The target was an Hsp20/alpha crystallin family protein from Actinomycetota, one of the small heat shock proteins.

Target sequence: MPRRDLYVDWSRTRYVTRRESGFSPNIDVYYCGEPQRAIVKVDLAGVKLSEVGIEVSGRHLAIIGERHVQETEGRVYQQVEIPSGQFRRVVEFQVEVDAEAASATYEDGILRIELPLRDPSETTRRVPIGRK

Starting antibody Fv (VH and VL): VH: EVQLVQSGAEVKKPGSSVKVSCKASGGTLNDYVFSWVRQAPGQGLEWMGGIIILLGTTNYAQKFQGRVTITADESTSTAYMELSSLRSEDTAVYYCARRRFEIIGDEVESWGQGTLVTVSS VL: NFMLTQPHSVSESPGKTVTISCTRSSGSIGRGSVYWYQQRPGSAPTTVIYRNTKRPSGVPDRFSGSIDSSSNSASLTISGLKTEDEADYYCQSRDSSRGLSVFGGGTKLTVL

The site lay along target strands containing V52 to S57, H60, A62, I64, R88 and V90, with nearby loops contributing S50, E51, G58, V97 to E100 and R118. Numbering ran sequentially along each chain, and residues without a VH or VL label belong to the target. Every structure and effect below came from computational prediction of the interface, not from measurement.

## Design 1: VL G32D

As long as VL G32D was included, the binder was predicted to underperform the running best, then the starting design. This CDR-L1 glycine had no consistent target contact, and the mutant could not be placed reliably. No lost contact explained the result, though the loop may have lacked room for aspartate.

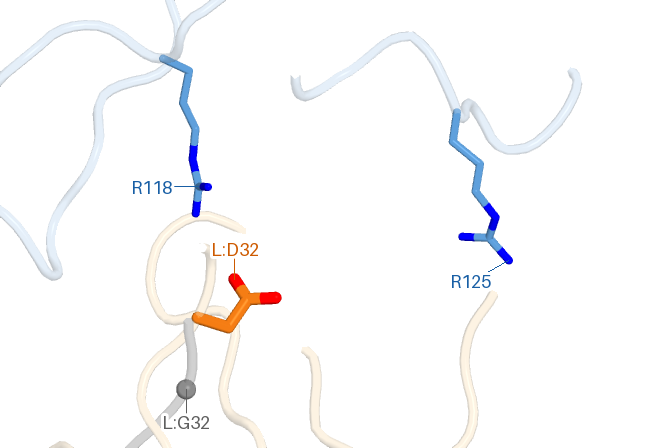
VL G32D near R118 and R125, with the old side chain in gray, the new one in orange and target residues in blue. These views use one predicted model apiece and draw its polar contacts as dashes; the text counts only contacts that most of the models share.

## Design 2: VH E102P

The mutation was VH E102P, and the predicted hold on the target was looser. This CDR-H3 glutamate had paired backbones with I54, rested against R126 and hydrogen-bonded to the V127 backbone. The mutant's position was uncertain. Proline lacks an amide hydrogen and restricts the backbone, so it may have disrupted the strand pairing.

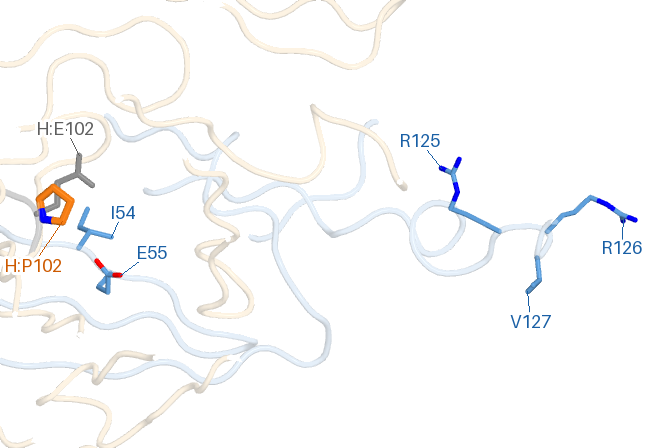
VH E102P with I54, E55, R126 and V127.

## Design 3: VH D31W, VL R51D, VL S97Q

Introduced into the running best, VH D31W, VL R51D and VL S97Q produced a predicted loss in binding. VH D31 had touched I64 and formed a salt bridge with R88, VL R51 had leaned on R126, and VL S97 had no regular partner. No dependable complex emerged. Removing the charge opposite R88 was a plausible cost, but the mutations were not separated. The starting design remained the running best.

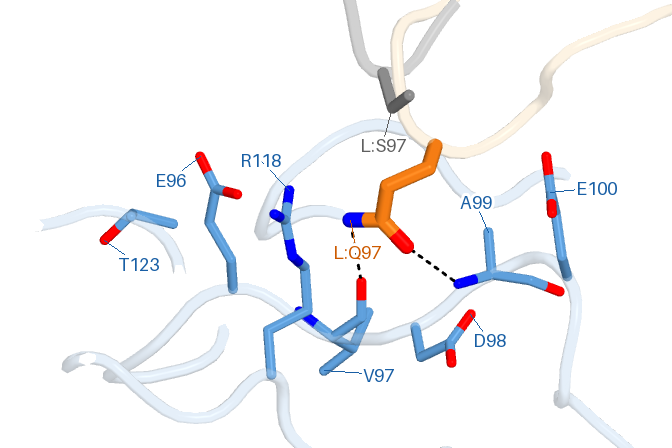
VL S97Q with target residues E96 to E100 and R118.

## Design 4: VH T28S, VH L55I, VH I104L

With VH T28S, VH L55I and VH I104L included, the binder was expected to outbind the running best. VH residue 28 still grazed R88, and VH residue 55 still sat against H60, A62 and V90. VH residue 104 moved from L49 to E51, V52, G53 and I64, while VH F101 gained contact with I54. Leucine's different branching may have fitted the strand better, although its contribution was not isolated. All three mutations were carried forward.

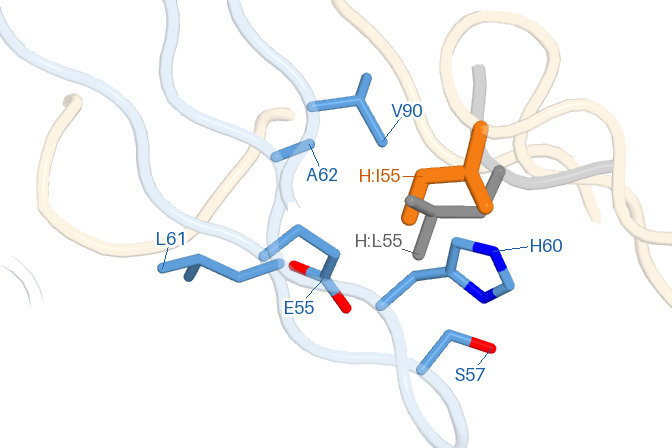
VH L55I beside H60, A62 and V90.

## Design 5: VH F101Y, VH L104K, VL S97R

The mutations were VH F101Y, VH L104K and VL S97R; the modelled hold loosened. Tyrosine retained phenylalanine's partners. Lysine touched V52 and paired with its backbone, but gave up E51, G53 and I64. In the running best, VL S97 hydrogen-bonded to the backbones of G58, V97 and A99, whereas arginine only brushed G58. Either the reduced packing or the missing serine bonds could have mattered.

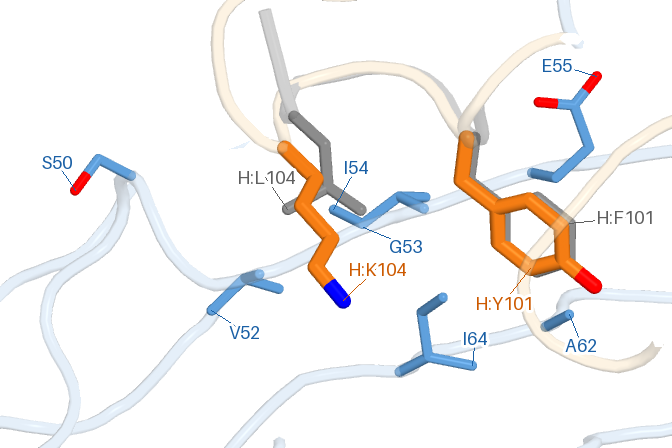
VH F101Y and VH L104K with V52 to E55, A62 and I64.

## Design 6: VL G32A

Added to the running best, VL G32A produced essentially no net change in predicted binding. Glycine and alanine both made only marginal contact with E100, so the extra methyl group seemed to fit without contributing. It was not kept.

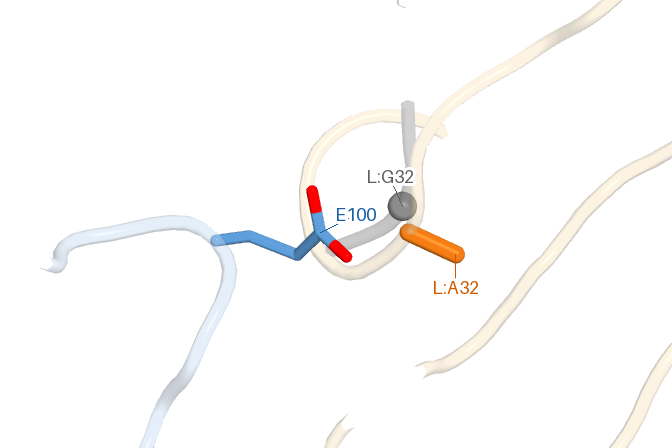
VL G32A near E100.

## Design 7: VL G27A, VL S33E, VL D95N

Carrying VL G27A, VL S33E and VL D95N, the binder was predicted to fall behind the running best. VL residue 27 had no stable contact in either form. VL S33E removed a hydrogen bond to E100, perhaps through repulsion between the acids, and VL D95N traded a salt bridge with R118 for faint contact with E100 and R118. The VH D31 bridge to R88 also disappeared. New contacts from VH I52 to E55 and from the VL S96 backbone to E100 apparently did not compensate.

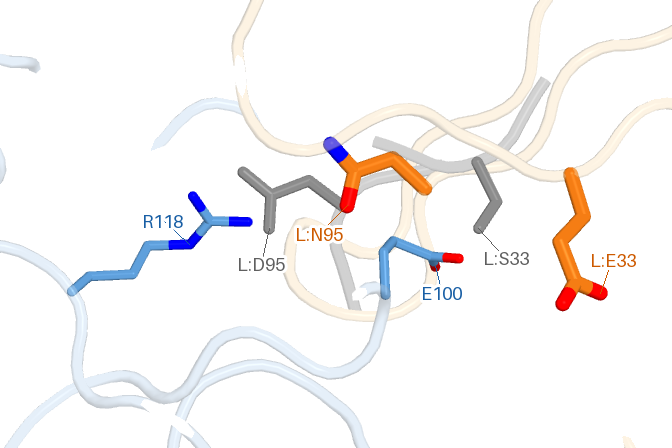
VL D95N and VL S33E with E100 and R118.

## Design 8: VH D31N

The mutation was VH D31N, and its computed effect was a looser hold. Asparagine kept the CDR-H1 contact with I64 but lost the salt bridge to R88. VH L104 also exchanged G53 for L49. Because aspartate and asparagine are nearly the same size, this single mutation suggested that the negative charge mattered.

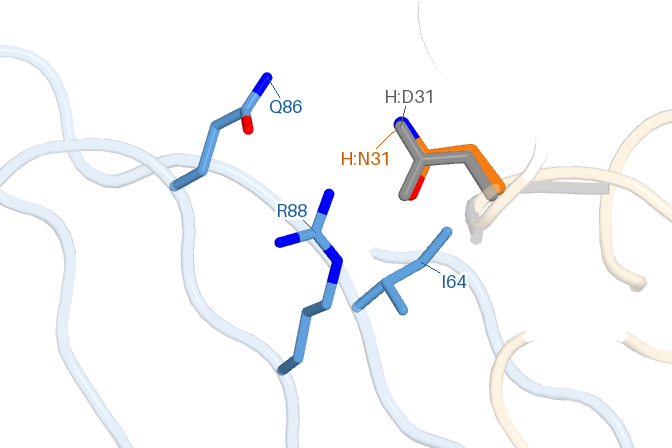
VH D31N with I64, Q86 and R88.

## Design 9: VH R99H, VL G32V, VL R98Q

Introduced together, VH R99H, VL G32V and VL R98Q produced a large predicted loss in binding against the running best. VH R99 had formed a salt bridge with E55, which a shorter, mostly neutral histidine would struggle to preserve. VL G32 had skimmed E100, and VL R98 had sat near the similarly charged R118. The mutant had no trustworthy binding geometry, so the bridge was a likely factor, with crowding by valine another possibility.

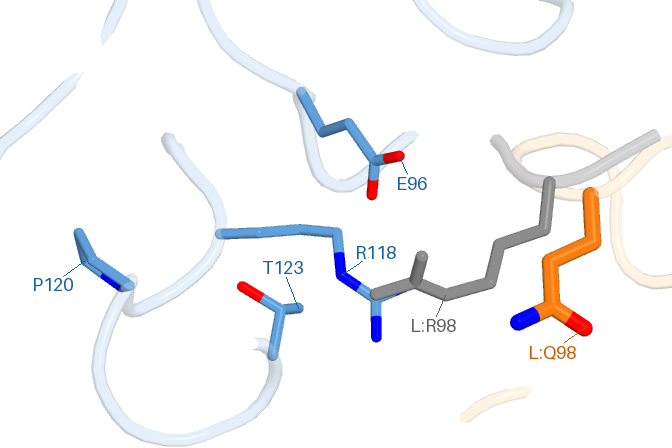
VL R98Q with E96, R118, P120 and T123.

## Design 10: VL G30R

As long as VL G30R was present, the binder was expected to underperform the running best. Both residues only grazed E100, so the contacts offered no explanation. CDR-L1 may have relied on glycine's backbone freedom.

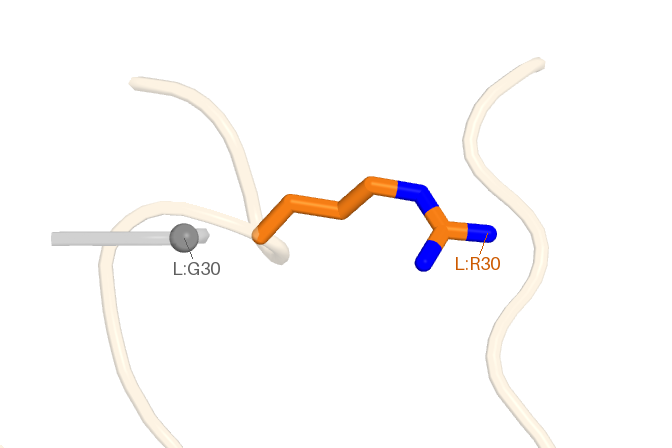
VL G30R, with no target residue near enough to be drawn.

## Design 11: VH F101H, VL R31D

The mutations were VH F101H and VL R31D; the predicted hold became far looser. VH F101 had covered G53, I54, E55, A62 and I64. VL R31, although near R118, had formed salt bridges with D98 and E122. The mutant found no convincing placement. A polar ring on a largely hydrophobic patch and an acid facing other acids could each have contributed.

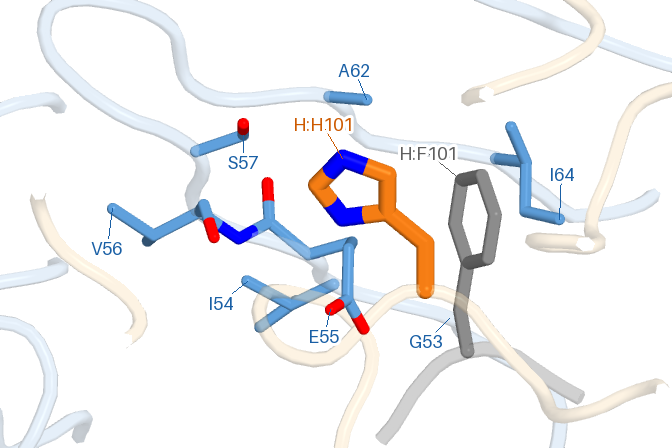
VH F101H laid onto the earlier design's pose, with G53 to S57, A62 and I64.

## Design 12: VH E102F, VL S96A, VL S97M

Placed in the running best, VH E102F, VL S96A and VL S97M reduced modelled binding. VH residue 102 lost its backbone pairing with I54 and merely brushed G53 and I54. In CDR-L3, the light contacts of VL S96 and the hydrogen bonds of VL S97 vanished. Both loops appeared to lose anchoring, with no single mutation identifiable as the cause. Design 4 remained the running best.

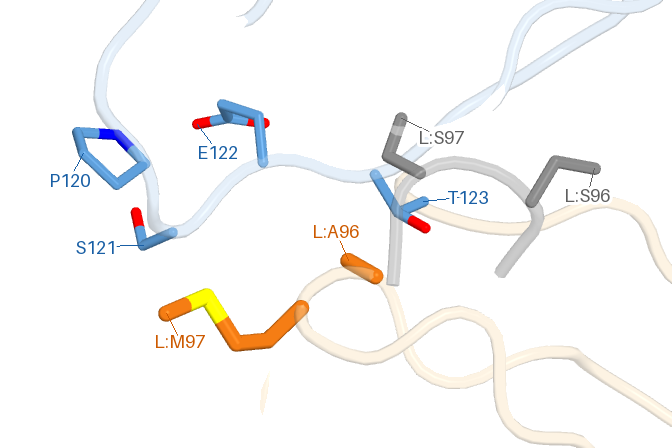
VL S97M and VL S96A near P120 to T123, with the old binder laid onto the new pose.

## Design 13: VH N30L

With VH N30L included, the binder was predicted to outbind the running best. Both residues lay against R88, and leucine may have better suited the aliphatic part of that arginine. Elsewhere, VH L104 gained L49 but left V52 and G53, and VH I103 left I54, so the contacts alone did not account for the gain. The mutation was carried forward.

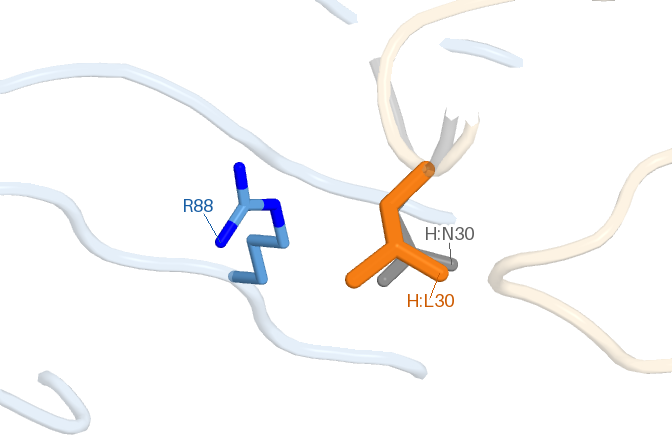
VH N30L beside R88.

## Design 14: VH I53P, VH I103G

The mutations were VH I53P and VH I103G, and the computed hold was tighter. VH residue 53, in CDR-H2, had no persistent contact before or after, and VH residue 103 stayed marginal near S50 and V52. Its neighbour VH L104 shifted from L49 onto E51, V52 and G53, while VL S97 lost its bond to V97. Glycine may have let CDR-H3 settle against the strand, or proline may have steadied CDR-H2. Both mutations were kept.

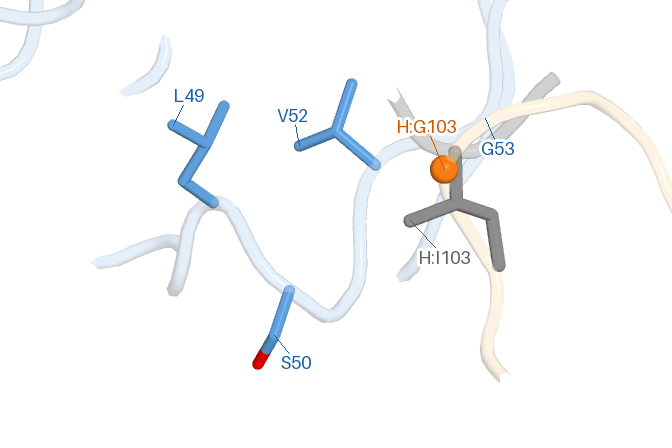
VH I103G with L49, S50, V52 and G53.

## What the predictions favored

Design 14 was the overall best, with far better predicted binding than the start. It carried T28S, N30L, I53P, L55I, I103G and I104L, all in VH.

Final sequence: VH: EVQLVQSGAEVKKPGSSVKVSCKASGGSLLDYVFSWVRQAPGQGLEWMGGIIPLIGTTNYAQKFQGRVTITADESTSTAYMELSSLRSEDTAVYYCARRRFEGLGDEVESWGQGTLVTVSS VL: NFMLTQPHSVSESPGKTVTISCTRSSGSIGRGSVYWYQQRPGSAPTTVIYRNTKRPSGVPDRFSGSIDSSSNSASLTISGLKTEDEADYYCQSRDSSRGLSVFGGGTKLTVL

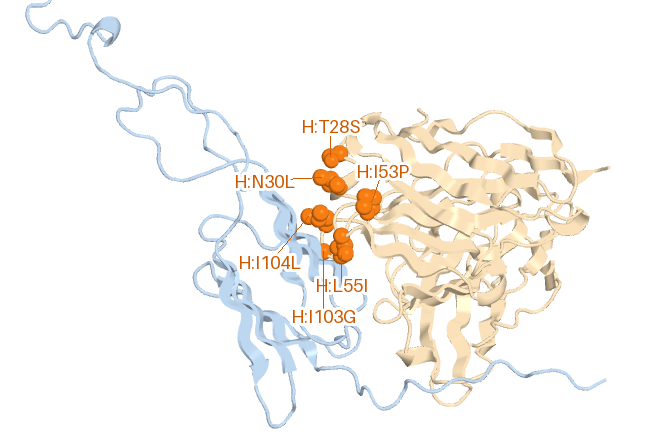
The final complex, with the target pale blue, the binder pale orange and side chains that differ from the start as orange spheres.

The predictions favored hydrophobic side chains across the target strands: VH F101 over G53 to E55, A62 and I64, VH L104 along E51 to G53, and VH L54 and VH I55 around V90, H60 and A62. They also favored backbone pairing between VH E102 and I54, a positive VH R99 opposite E55, and a negative VH D31 opposite R88, with VH L30 alongside. Small residues suited the target loops, including the polar VL S97, which finished against D98 and A99 with a hydrogen bond to R118.

The single mutations to avoid were neutralizing VH D31, proline at VH 102, arginine at VL 30 and aspartate at VL 32, where alanine was tolerated. Less directly, the combined mutations argued against more polar side chains at VH 101 and VH 104, bulk at VL 97, removing the VH R99 charge, and acids facing D98 and E100.